How does a small protein grip a surface that mixes exposed backbone, charged side chains and greasy patches? Backbone groups need hydrogen-bond partners, charges need water or a countercharge, and nonpolar groups favor burial. Our target, a PepSY domain-containing protein from Photobacterium, presents all three to an 88-residue minibinder, which meets it with its fourth strand and its helix. Every structure and binding effect here is computed, not measured.

Target sequence: MADPVEPPHPDMLTVPEAMRLLQSQGYHDFRKIKVERDENEIEVEARDKDGKMIELEIDLYTGKVLDVEL

Starting binder: GILYKREYRFERIIHGIKVTINITEILDSKERALNLHFKANYKGGEFEFIVKLAVKSFDKKEIDKMFNEYFNKFMKNLEGSLDFLLSQ

Modelled complex:
């Protein structure tokens, strides 16, 4: 409650790091990348292993996939 | 409320890619926050950086320092992302 609003501070993922992590999981053809610091998320539009264009939400710090939308 | 809203637009060539950059900067005294929206558009994609930064001082030099820090972060991430995309 008393905590100031300040940028998150251990090292959040860089976008290239996030893309490399997703690529290792079979995602490719990255089209749109949106970093939302307030939501602690990176939103990515990319193709999955089947070539289907999808939208991913990734935790900005851990790189875990939080949501997948078609 | 909003003390000011500033918009910037310019182009860059990064790794041979023409990139159009649009930035919105909103300083809000009620929120005590600097709201920054960086957006880059290029052939085949776009890259956005959205951040709300807590403001301790409304001094222009301090606000400009915060802006420049995040502008540099945005540009560095954009450069790295375009480099990654070219390696695919």
């Amino acid at each position: 409650m008393a905590d100031p609003v300040e940028p998150p501070h251990p090292d959040m993922l860089t976008v290239p790091e996030a893309m490399r992590l997703l690529q290792s999981q079979g995602y490719h053809d990255f089209r749109k990348i949106k970093v939302e610091r307030d939501e602690n998320e990176i939103e990515v539009e990319a193709r999955d292993k089947d070539g289907k264009m999808i939208e991913l939400e990734i935790d900005l710090y851990t790189g875990k996939v939080l949501d997948v939308e078609l | 409320g909003i003390l000011y809203k500033r918009e910037y637009r310019f182009e860059r060539i990064i790794h041979g890619i023409k990139v159009t950059i649009n930035i919105t900067e909103i300083l809000d005294s009620k929120e005590r926050a600097l709201n920054l929206h960086f957006k880059a558009n290029y052939k085949g994609g776009e890259f956005e950086f959205i951040v709300k930064l807590a403001v301790k001082s409304f001094d222009k030099k301090e606000i400009d320092k915060m802006f420049n820090e995040y502008f540099n972060k945005f540009m560095k991430n954009l450069e790295g992302s375009l480099d990654f995309l070219l390696s695919q």

Each trial mutates the parent sequence, meaning the best binder so far.

## Trial 1: I50M and L85I

Problem: Would I50M with L85I make the binder hold the target any differently?

Solution: No, predicted binding is essentially the same, so the parent sequence stays. On the binder's strand, methionine keeps isoleucine's contact with target K34 and its backbone hydrogen bonds to V35 and R37. On the helix, I85 largely loses contact with target F30, while binder K52 gains contacts with target P4 and V5.

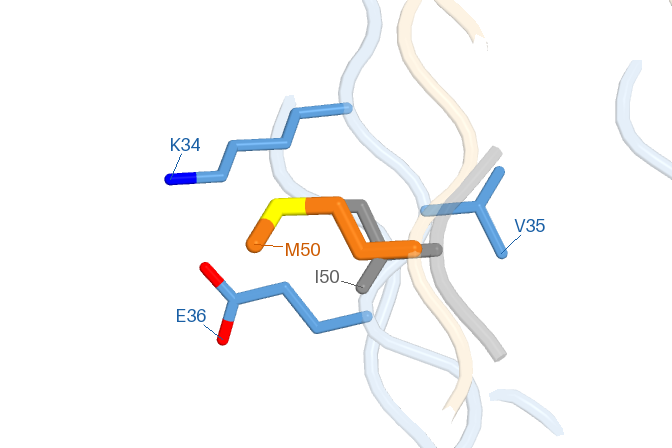
I50M beside target K34, V35 and E36, with the old side chain gray, the new one orange and target residues blue. Each close-up shows one of several predicted models, with close polar atoms joined by dashes; the description keeps to bonds found in a majority of the models.

## Trial 2: E46S and F49Y

Problem: Should E46S with F49Y raise or lower binding?

Solution: Raise it greatly, the prediction says, and both mutations carry forward. Strand position 46 keeps its backbone bonds to target R31 and I33 but stops leaning on K32. Position 49 trades target M12 for R37 while retaining V35. Tyrosine's polar-tipped ring may suit an arginine neighbor, but neither mutation is tested alone.

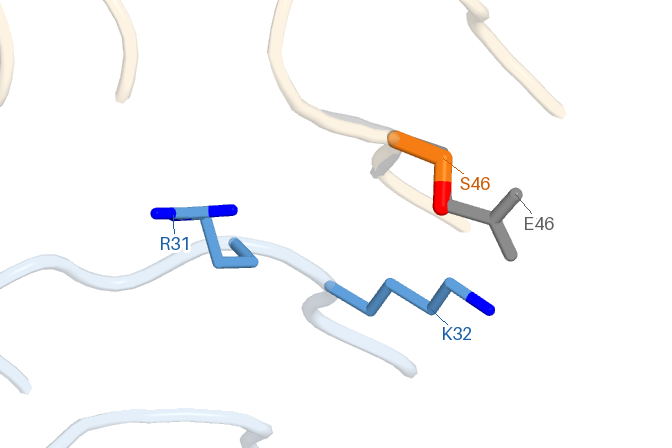
E46S beside target R31 and K32.

## Trial 3: Y70E

Problem: Can we order Y70E without worrying about losing binding?

Solution: Yes, binding is predicted to improve, and Y70E joins the parent sequence. This helix tyrosine only grazes target R37, whereas glutamate forms a salt bridge with it. That attraction apparently outweighs any repulsion from binder K73, now close to the same arginine.

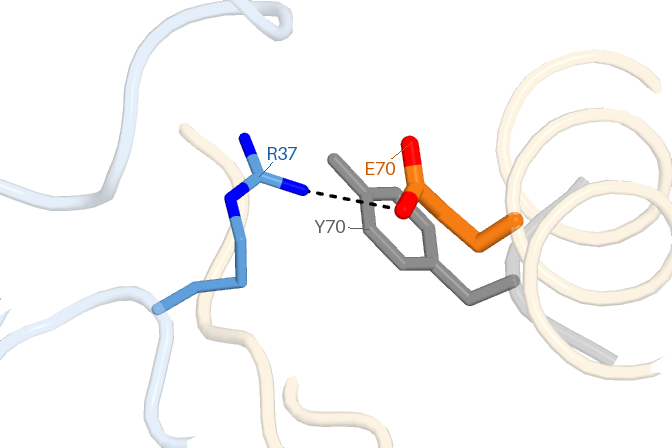
Y70E beside target R37.

## Trial 4: F84I

Problem: How does binding shift, if at all, with F84I?

Solution: Computed binding hardly shifts, and F84 stays. From the helix, phenylalanine rests against target M19, R20, Q23 and F30. Isoleucine gives up Q23 and F30 but reaches P16, while binder S81 and L85 meet target M19, perhaps compensating.

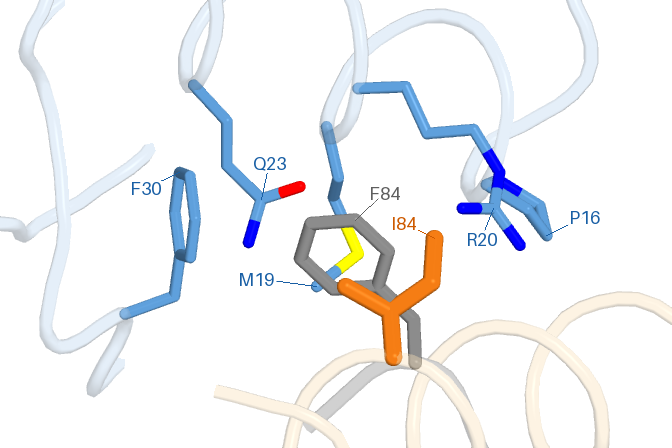
F84I among target P16, M19, R20, Q23 and F30.

## Trial 5: E48D and I50V

Problem: Would a binder with E48D and I50V bind any differently from the parent sequence?

Solution: Yes, it is predicted to bind more weakly, so neither is kept. Both strand side chains shorten, leaving their backbone bonds intact. D48 still touches target K34, but V50 does not. Reduced packing there may explain the loss, though the mutations' effects cannot be separated.

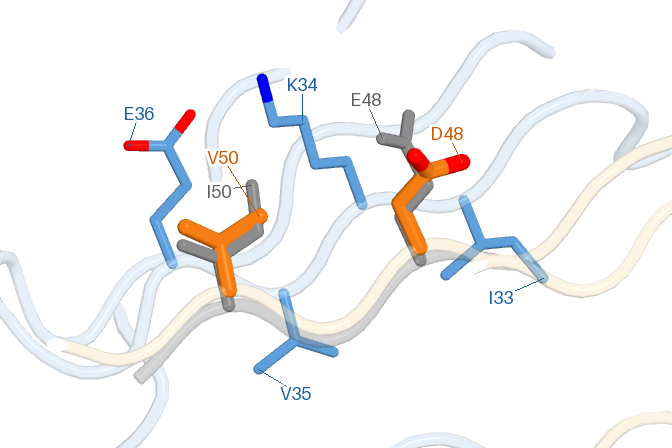
E48D and I50V opposite target I33, K34, V35 and E36.

## Trial 6: F84S

Problem: Would we expect F84S to raise or lower binding?

Solution: Lower it, according to the prediction, so F84 remains. Of the ring's target partners, serine retains only M19, which binder L85 now also touches. Since isoleucine is tolerated, this position seems to need nonpolar bulk more than aromaticity.

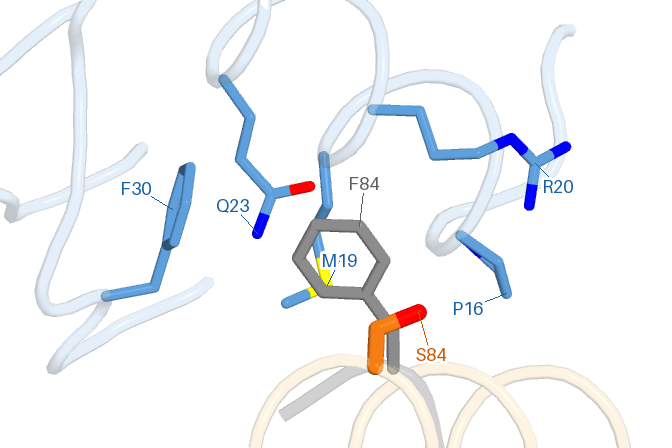
F84S among target P16, M19, R20, Q23 and F30.

## Trial 7: K52R

Problem: Can we make K52R without sacrificing binding?

Solution: No, predicted binding drops, and lysine stays. On the strand, K52 lies against target P4 and shares a backbone hydrogen bond with V5. Arginine loses both and merely brushes target D38, while binder L85 leaves target F30. Conserving charge need not conserve contacts.

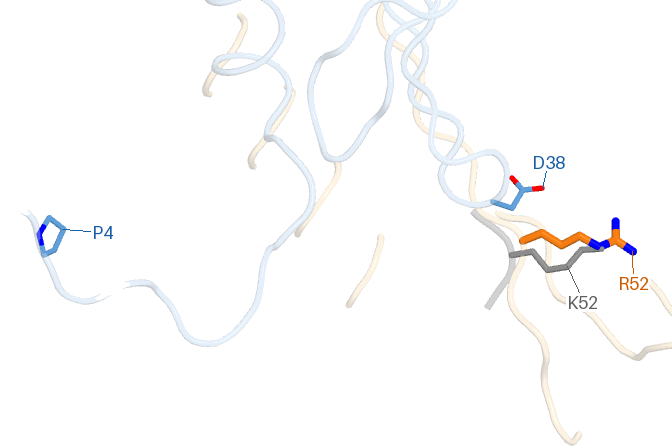
K52R near target P4 and D38.

## Trial 8: G44Y

Problem: What happens to binding with G44Y?

Solution: Modelled binding shifts downward, so glycine stays. Either loop residue only skims target R31. Elsewhere, binder Y42 and Q88 gain hydrogen bonds to the target backbone and F84 reaches target P16, but F84 and L85 both lose target F30. The loop may need glycine's flexibility; its own contacts offer no explanation.

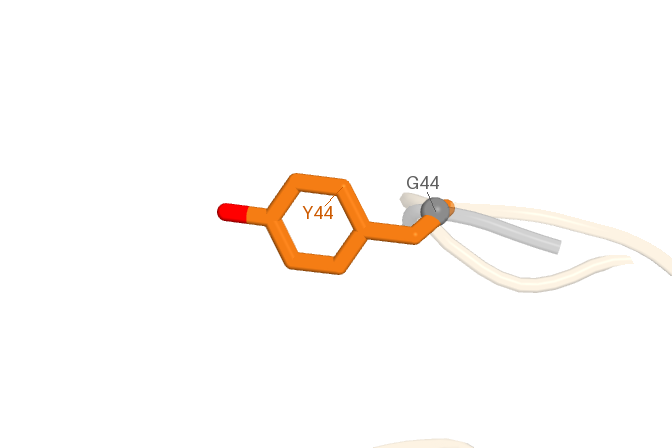
G44Y, with no target residue close enough to draw.

## Trial 9: Q88F

Problem: Would Q88F change how well the binder holds on?

Solution: Yes, the predicted hold weakens, and Q88 is retained. The terminal glutamine lightly touches target Q23 and F30, whereas phenylalanine finds no lasting partner. Binder Y42 gains a hydrogen bond to target R31's backbone, and F84 meets target P16, so the contacts do not readily explain the decline.

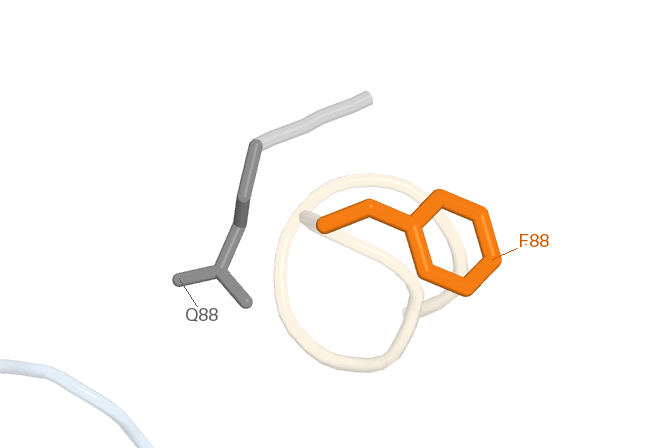
Q88F, with the old binder laid onto the new pose and no target residue close enough to draw.

## Trial 10: S81L

Problem: Relative to the parent sequence, should S81L raise or lower binding?

Solution: It is expected to raise it, and S81L carries forward. This helix serine scarcely reaches target V15, P16 and M19, while leucine settles against V15 and I33. Covering that nonpolar patch plausibly outweighs binder L85's lost packing with target F30.

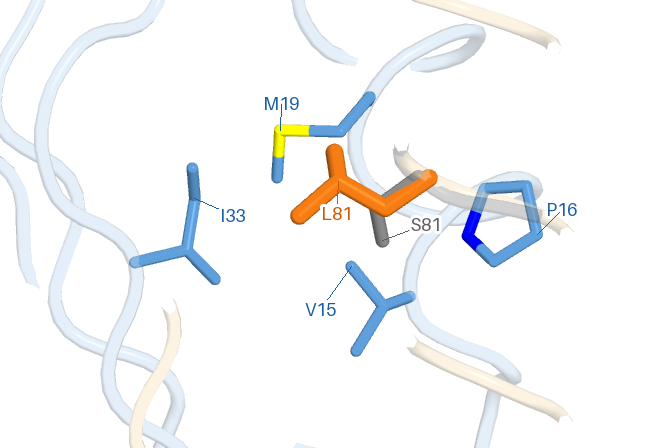
S81L among target V15, P16, M19 and I33.

## Trial 11: K52R with L81 present

Problem: Can we order K52R on this parent sequence without losing binding?

Solution: Yes, predicted binding holds steady, though the mutation is not adopted. K52 now makes a backbone-mediated hydrogen bond with target D38, which arginine reduces to a glancing contact. This time there are no contacts with target P4 and V5 to lose, which may explain the milder result.

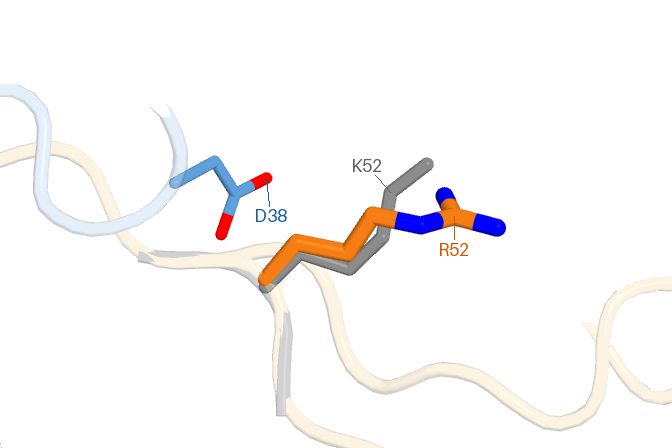
K52R beside target D38.

## Trial 12: N77V

Problem: Which way does binding move, if at all, with N77V?

Solution: It falls sharply in the prediction, so N77 stays. Both helix residues touch target V15, but only asparagine hydrogen-bonds to its backbone. Valine probably leaves that polar group without a partner. Binder K52 also loses its bond to target D38.

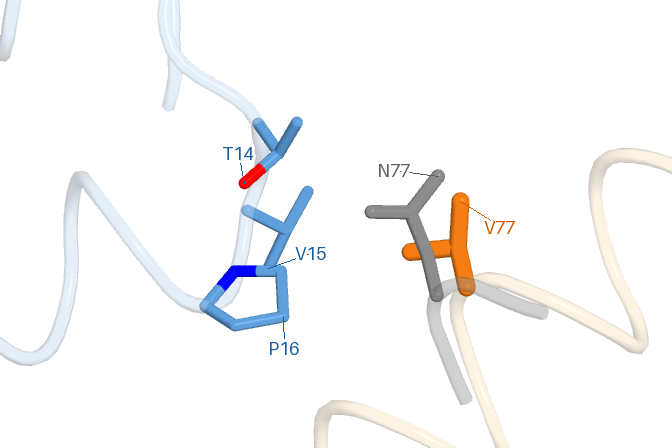
N77V beside target T14, V15 and P16.

## Trial 13: S46T

Problem: Would S46T make any difference to binding?

Solution: No, essentially none is predicted, and serine remains. Both residues bond to target R31 and I33 through the backbone, where an extra side-chain methyl seems to matter little.

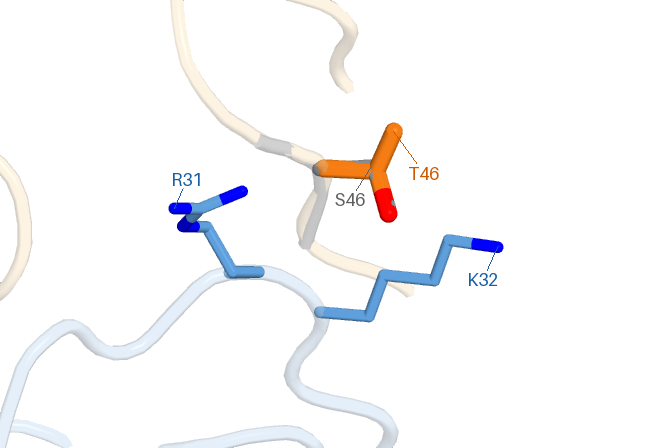
S46T beside target R31 and K32.

## Trial 14: I50R and F84S

Problem: Should I50R with F84S strengthen or weaken binding?

Solution: They are predicted to weaken it and are set aside. R50 keeps isoleucine's contacts and adds target E36, but brings positive charge near target K34. S84 surrenders the ring's packing, and binder Q88 loses a hydrogen bond to target Q23, although L81 gains target M19. F84S is unfavorable alone in trial 6, so arginine need not be responsible.

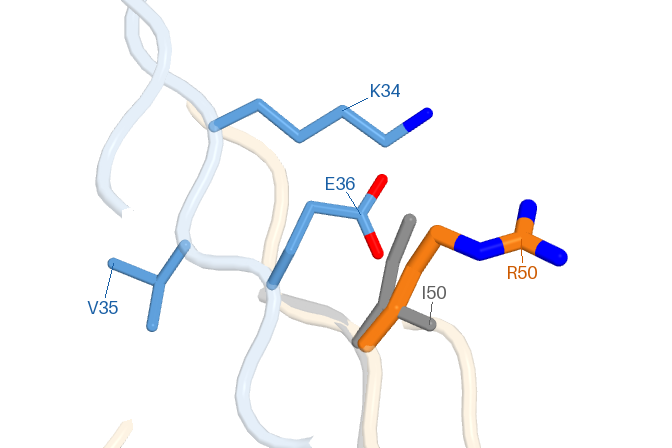
I50R beside target K34, V35 and E36.

## Trial 15: L85M

Problem: Can we introduce L85M at no cost to binding?

Solution: Yes, binding is expected to hold steady. Near the helix end, methionine rests on target F30, which leucine now only grazes. The added contact brings no clear benefit, so L85 stays.

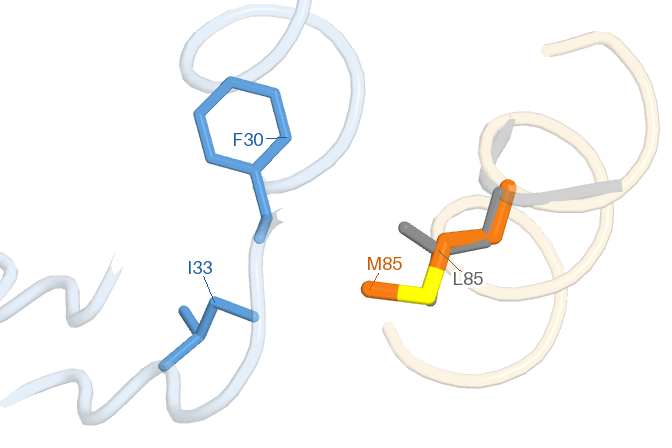
L85M near target F30 and I33.

## Trial 16: F84W

Problem: How does binding respond to F84W?

Solution: It shows little computed change, and the parent sequence stands. Tryptophan covers target M19, R20, Q23 and F30 just as phenylalanine does, suggesting that the smaller ring already supplies enough bulk.

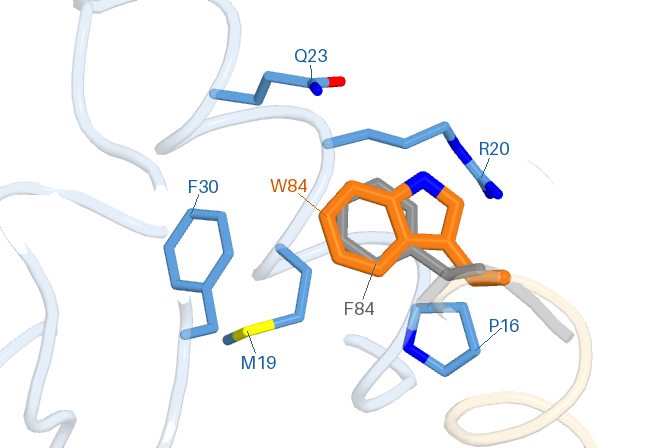
F84W among target P16, M19, R20, Q23 and F30.

## Trial 17: Y42F and N77Y

Problem: Would Y42F with N77Y alter the binder's grip?

Solution: Yes, predicted binding weakens, and neither is kept. On the third strand, position 42 loses its faint contact with target R31 and I33. Y77 spreads over target M12, T14 and V15, and binder L81 gains target M19, but the hydrogen bond to V15's backbone disappears. As with N77V, that bond may be the costly loss, though Y42F could contribute.

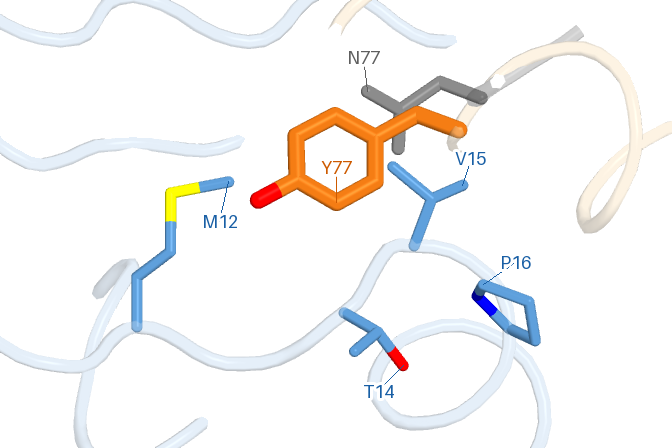
N77Y among target M12, T14, V15 and P16.

## Trial 18: V51A

Problem: Would V51A be expected to raise or lower binding?

Solution: Neither; modelled binding is about the same, so valine stays. Alanine still touches target R37 from the strand, suggesting that valine's extra bulk adds little.

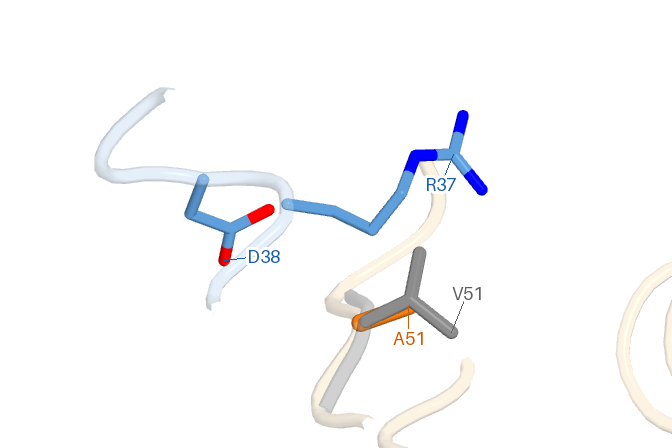
V51A beside target R37 and D38.

## What this target wants

The best design carries E46S, F49Y, Y70E and S81L. It is predicted to bind far better than the start, with a confidently modelled interface.

Final binder: GILYKREYRFERIIHGIKVTINITEILDSKERALNLHFKANYKGGSFEYIVKLAVKSFDKKEIDKMFNEEFNKFMKNLEGLLDFLLSQ

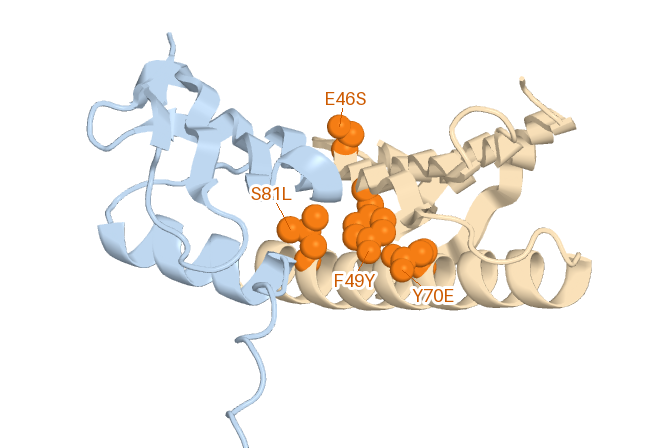
The final complex, with the target pale blue, the binder pale orange and side chains that differ from the start as orange spheres.

The predictions favor a binder strand whose positions 46, 48 and 50 pair backbone to backbone with target R31, I33, V35 and R37. Serine or threonine suits 46, alongside a Y49 that packs against and hydrogen-bonds to target R37. Binder F47 covers target V15, I33 and V35, while E48 and isoleucine or methionine at 50 reach target K34.

On the binder's helix, they favor glutamate at 70 opposite target R37, asparagine at 77 for target V15's backbone, leucine at 81 against target V15 and I33, and a bulky nonpolar residue at 84 over target M19 and R20. Binder positions 51 and 85 tolerate the nonpolar alternatives tried.

The predictions disfavor shortening binder residues 48 and 50 together, shrinking 84 to serine, placing the tested aromatics at 44 or 88 and, above all, trading N77's hydrogen bond for nonpolar contact alone.